Shaping a minibinder for ribosomal protein uL29

The starting design is an 81-residue minibinder with four helices, and the model cannot place it on its target with any confidence. That target is bacterial uL29, a protein of the large ribosomal subunit. All structures and binding outcomes here are computed, and none has been measured.

Target sequence: MKIKEVRDLGVDELKQKNSELVEELFRLRLRHASEKVESTAILSSLRKDIARIKTVLKEKEAAN

Starting binder sequence: SRKEEKEAAIKALKDIREKVKNGKIEESLEMLKKFLGKTMIVPEDRREKLAKELKDNLNQKELAEVLENLIEDMKIIIPDQ

Modelled complex:
Amino acid sequence: MKIKEVRDLGVDELKQKNSELVEELFRLRLRHASEKVESTAILSSLRKDIARIKTVLKEKEAAN
Amino acid sequence: SRKEEKEAAIKALKDIREKVKNGKIEESLEMLKKFLGKTMIVPEDRREKLAKELKDNLNQKELAEVLENLIEDMKIIIPDQ
């Protein structure tokens, strides 16, 4: 997701999306380790999306 | 504080990793389920399934590697302020 797309989401939507992506990352770590089914691009993309979501949540929560 | 929460989460994962290294796999998985609940990373209804998948599919070395990767991921999941 692009940062502009992340900023268009509300706080509740961002929290839900973050939870989904973190769980997905966790499950892909499992599959990467056990089945050798790997795309490092997918893992990197998930980490970047999670970072973007956390950044925007911090900005929205810091706003009065 | 977010820094304290991050440090506590990383420490918890490191403690779990040490249990894995010592061969205490069942204990490590119970600690992981507790960690996932406390951090709200995985909903309650999926925690048991995830723990079973880890137990059934990963040996000790592979589980330790997953925990190492999760420790690095946690730096992103709970950012410093």
């Amino acid at each position: 997701m692009k940062i502009k797309e992340v900023r268009d989401l509300g706080v509740d939507e961002l929290k839900q999306k973050n939870s989904e992506l973190v769980e997905e990352l966790f499950r892909l770590r499992l599959r990467h380790a056990s089945e050798k089914v790997e795309s490092t691009a997918i893992l990197s993309s998930l980490r970047k999306d999670i970072a973007r979501i956390k950044t925007v949540l911090k900005e929205k929560e810091a706003a009065n | 504080s977010r820094k304290e929460e991050k440090e506590a989460a990383i420490k918890a994962l490191k403690d779990i990793r040490e249990k894995v290294k010592n061969g205490k796999i069942e204990e490590s998985l119970e600690m992981l389920k507790k960690f996932l609940g406390k951090t709200m990373i995985v909903p309650e209804d999926r925690r048991e399934k995830l723990a079973k998948e880890l137990k059934d599919n990963l040996n000790q070395k592979e589980l330790a590697e997953v925990l190492e990767n999760l420790i690095e991921d946690m730096k992103i999941i709970i950012p410093d302020q």

Each round makes one or two swaps in the working design, the best binder so far, and is judged against it.

Round 1 tries R46Q+D73M, which is predicted to underperform the starting design. The swaps remove a positive charge from the binder's third helix and a negative charge from its fourth. Neither version has a reliable pose, so contacts cannot explain the decline, and both swaps are dropped.

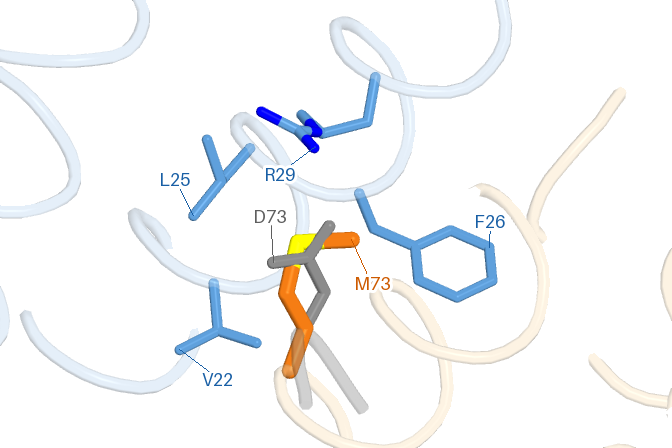
D73M near target V22, L25, F26 and R29, with the old binder laid onto the new pose; close-ups show the old side chain gray, the new one orange and target residues blue. The close-ups each come from a single predicted structure, whose polar contacts are dashed; the discussion ignores those that don't recur across predictions.

In round 2, should the binder carry V66H+L70P, its predicted affinity holds about steady. Both swaps replace hydrophobic residues in the fourth helix, and proline usually disrupts a helix. With the placement still uncertain, the tie says little about either position. The starting design stays.

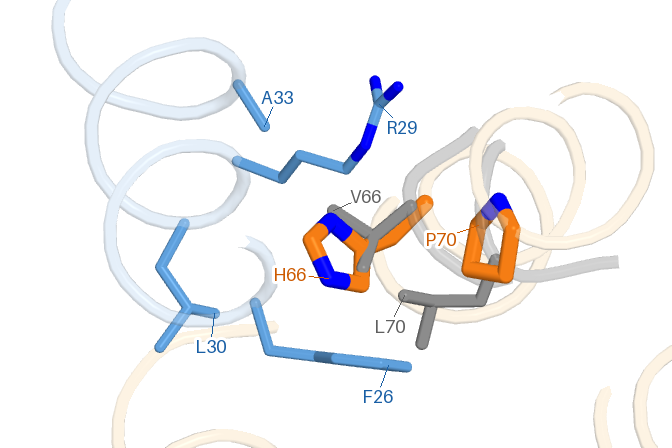
V66H+L70P with target F26, R29, L30 and A33.

The outcome of L54V, in round 3, is a large predicted gain in binding. The binder now settles into a definite position, with V54 in its third helix resting against target F26 and L30. Valine suits that hydrophobic patch, but without a trustworthy earlier pose, the contacts cannot say why it beats leucine. This becomes the working design.

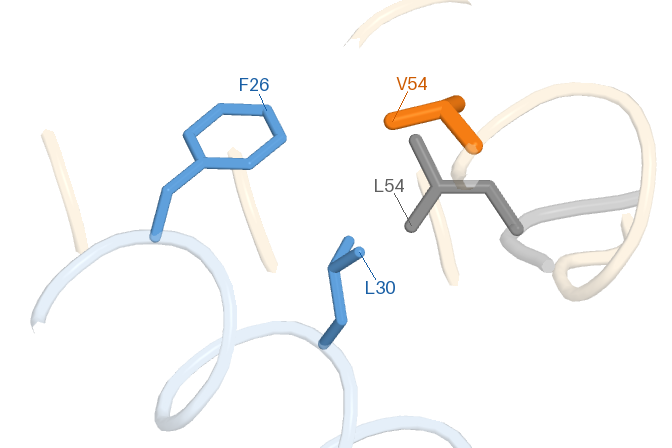
L54V with target F26 and L30.

Round 4 brings R2K+D73P, and the modelled binder is far looser than the working design, with no dependable pose. Binder R2 had lain against target K58 despite their like charges. Binder D73 had touched target L25 and R47 and formed salt bridges with R29 and R47. Proline removes that charge and may distort the helix, though the pairing prevents us from blaming it alone.

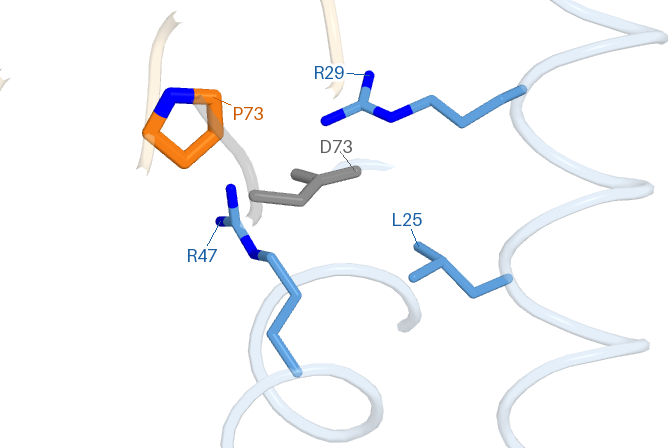
D73P with target L25, R29 and R47, the variant laid onto the earlier design's pose.

Round 5 makes the single swap D73K, predicted to fall far short of the working design. The pose again becomes uncertain. Lysine puts a positive charge where aspartate had paired with two target arginines, so lost attraction and added repulsion are both plausible causes.

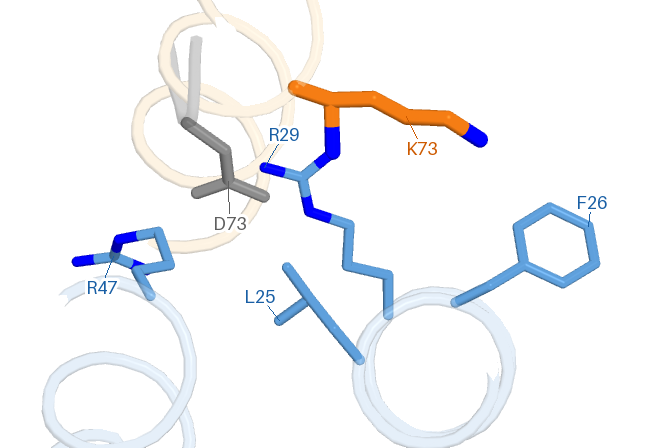
D73K with target L25, F26, R29 and R47.

With D73S, in round 6, expected affinity falls steeply and the model again cannot place the binder. Serine is small, polar and neutral, so repulsion is not needed to spoil this site. Losing the salt bridges to target R29 and R47 appears to be enough, and D73 stays.

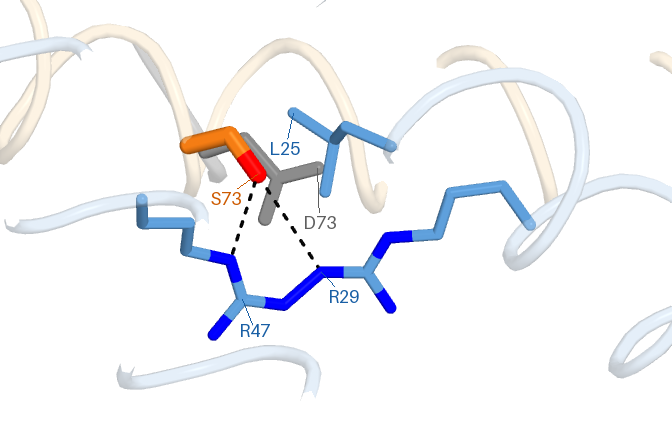
D73S with target L25, R29 and R47.

In round 7, the result of S1W+K49Y is a large computed loss of binding. Binder S1 had no consistent contact with the target, and K49, in the third helix, sat near the like charge of target R27. Removing that repulsion might seem helpful, yet with the two aromatic residues the pose is no longer reliable. The old contacts do not explain this, and neither swap is kept.

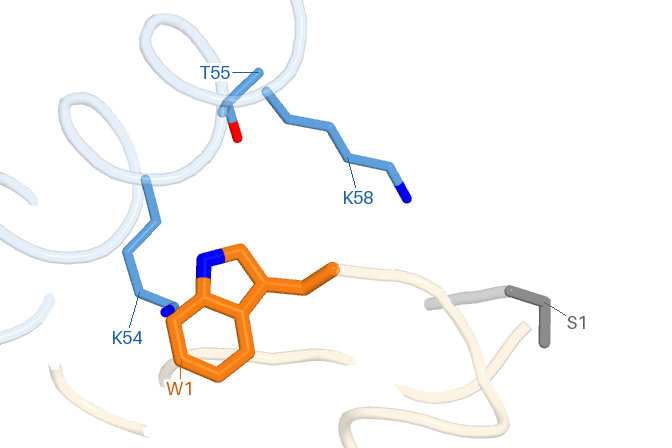
S1W with target K54, T55 and K58, the variant laid onto the earlier design's pose.

Round 8 changes two loop residues, I41L+I78D, giving a binder predicted to be looser. At position 41, either side chain only grazes target N18 and L57. Binder I78 had leaned on target K54, and D78 forms a salt bridge with it instead. Meanwhile binder E5 loses its own bridge to that lysine, I77 shifts from target K54 to A51, and R2 is no longer close to target K58. The new charge pair may simply displace an existing one while costing nonpolar contact. Both swaps are set aside.

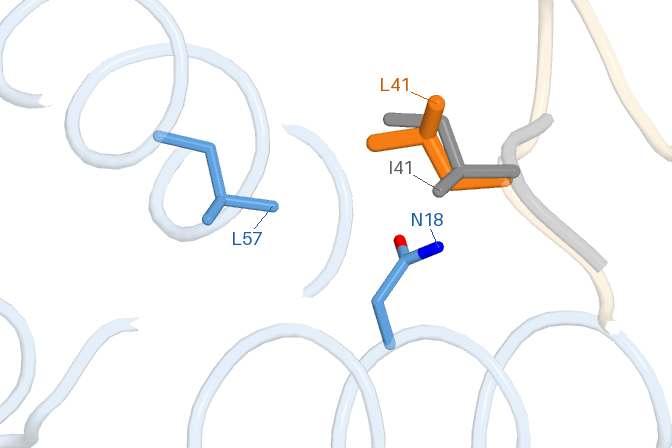
I41L with target N18 and L57.

Round 9 tests V66A, which is predicted to underperform the working design. In the fourth helix, valine had fitted against target R29 and L30, whereas alanine only brushes those two and A33. Binder L70 picks up contact with R29, but E65 loses A33. Alanine is probably too small to fill the space, so V66 remains.

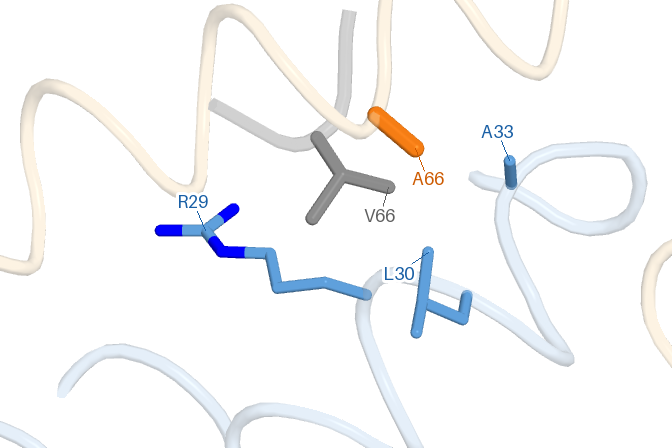
V66A with target R29, L30 and A33.

Should the binder carry S1H+D73F, as in round 10, its predicted affinity drops sharply. No clear pose survives. Binder S1 had no steady contact to lose, while phenylalanine cannot reproduce the bridges from D73 to target R29 and R47. That fits the earlier swaps at 73, although H1 may contribute too.

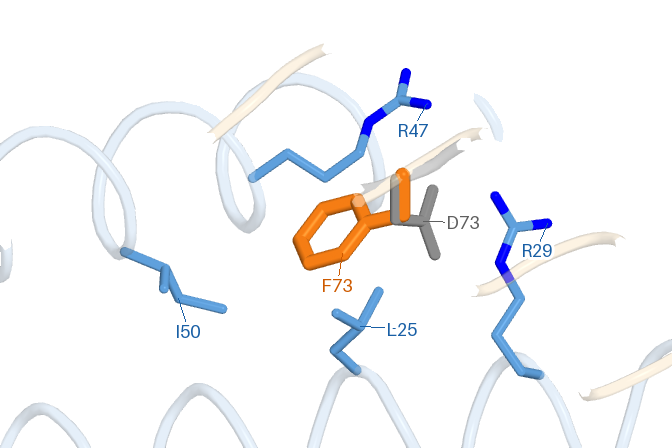
D73F with target L25, R29, R47 and I50, the variant laid onto the earlier design's pose.

The outcome of T39V+N69Y, in round 11, is a predicted gain in binding. Position 39, in the second helix, hydrogen-bonds to target K54 through the backbone, and the bond survives the change of side chain. In the fourth helix, N69 had touched only target R29, while Y69 also reaches H32. Binder E53 gains contact with target R27 as well. The broad tyrosine ring, well suited to lying against arginine and histidine, is a plausible cause, but the swaps are not tested apart. Both join the working design.

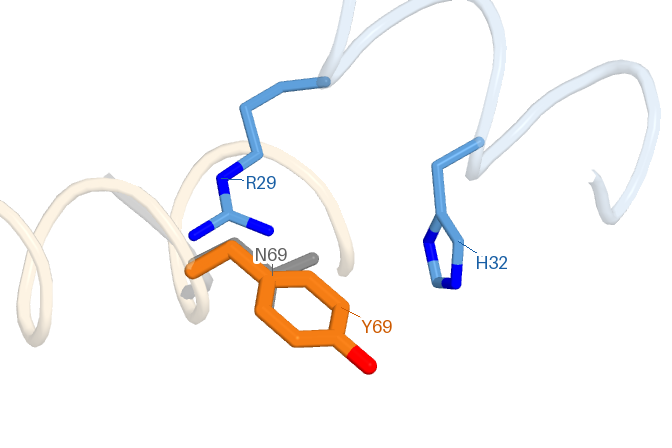
N69Y with target R29 and H32.

Round 12 tries D73V, and the binder is modelled as far looser, without a settled pose. Valine is close to aspartate in size and could in principle touch target L25, but it offers no charge to R29 and R47. Hydrophobic contact seems a poor substitute here, and the aspartate is retained.

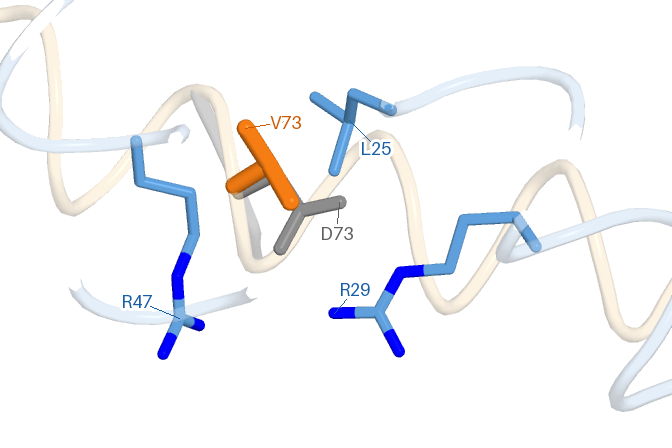
D73V with target L25, R29 and R47, the variant laid onto the earlier design's pose.

Round 13 introduces E5H+L32R, predicted to perform far below the working design. Binder E5, in the first helix, had formed salt bridges with target K54 and K58, and L32, in the second, had rested on target F26. The variant gives up an acid beside two lysines and puts a charge at a hydrophobic contact. Either could explain why its placement becomes uncertain, and both are rejected.

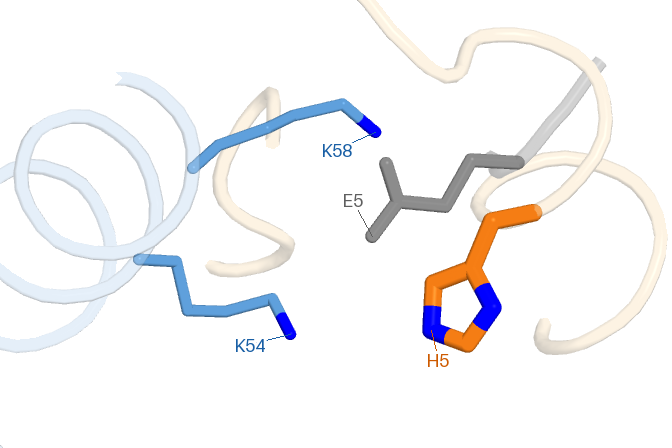
E5H with target K54 and K58, the variant laid onto the earlier design's pose.

When the binder takes R46K+V54F, in round 14, its expected affinity rises. Both swaps lie in the third helix. R46 had simply lain against target E23, and K46 keeps that contact while adding a salt bridge to it and a hydrogen bond to S19. F54 covers the same target F26 and L30 as valine, with a larger, aromatic surface. Around them, binder L36 replaces L32 against F26, N57 replaces V66 against L30, and E53 stops packing against R27. Better charge pairing, fuller coverage or both may be responsible, and the two swaps are carried forward.

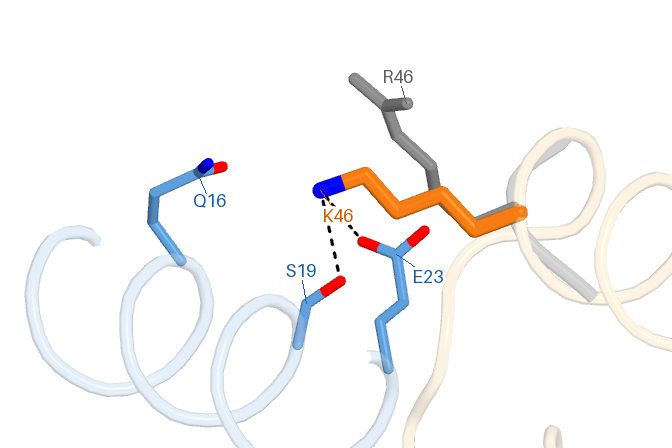
R46K with target Q16, S19 and E23.

The outcome of N57V, in round 15, is no real change in predicted binding. Asparagine and valine both touch target L30 from the third helix, while neighboring binder L58 loses contact with target S34. Any benefit from a greasier side chain may be offset by that loss. The working design keeps N57.

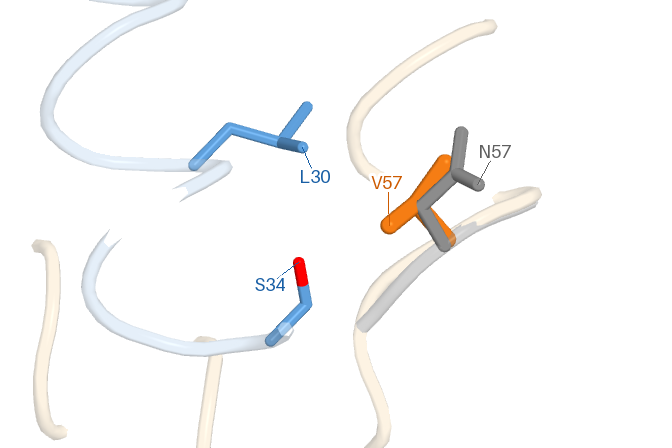
N57V with target L30 and S34.

Round 16 tests L58F+I76K, and the binder is computed to be far looser. In the loop, F58 meets target L30 and S34 just as leucine did. In the fourth helix, K76 still touches target R47, as isoleucine did, but now brings a like charge close to it. Binder L50 loses target F26 and R27, and K46 no longer packs against E23. New contacts from binder K49 to E23, V66 to L30 and D73 to L25 do not compensate. Repulsion at R47 is a reasonable suspect, though the bulkier F58 may also shift the fit. Neither swap is kept.

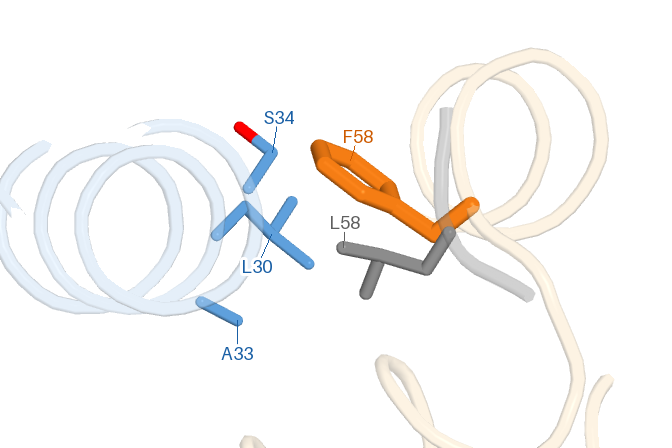
L58F with target L30, A33 and S34.

The best design overall is the one from round 14, carrying T39V+R46K+L54F+N69Y relative to the start. It is predicted to bind far better than the starting design, and its interface is modelled with confidence.

Final binder sequence: SRKEEKEAAIKALKDIREKVKNGKIEESLEMLKKFLGKVMIVPEDKREKLAKEFKDNLNQKELAEVLEYLIEDMKIIIPDQ

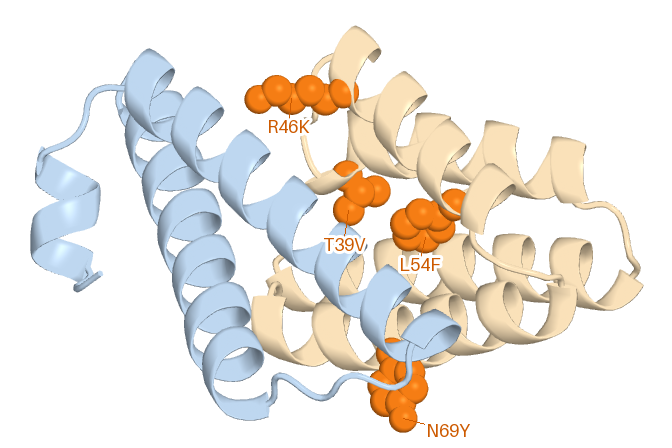
The whole final complex, with the target pale blue, the binder pale orange and side chains that differ from the start as orange spheres.

On this target, the predictions favor hydrophobic coverage of F26 and L30, surrounded by matched charges. Binder L36, L50, F54, L58 and L70 supply that coverage. Position 54 does well with valine or phenylalanine, although leucine's poorer showing is unexplained. Position 66 prefers valine to alanine, while 57 accepts asparagine or valine.

The clearest preference is for aspartate at binder 73, pairing with target R29 and R47: lysine, serine and valine each bring a large predicted loss on their own. With less certainty, since these swaps came in pairs, the predictions favor glutamate at 5 facing target K54 and K58, lysine at 46 facing E23 and S19, tyrosine at 69 against R29 and H32, and nonpolar residues at 76 and 78 against R47 and K54. Above all they warn against removing the charge at 73, and more tentatively against a positive charge at 32 or 76, or an extra acid competing for target K54.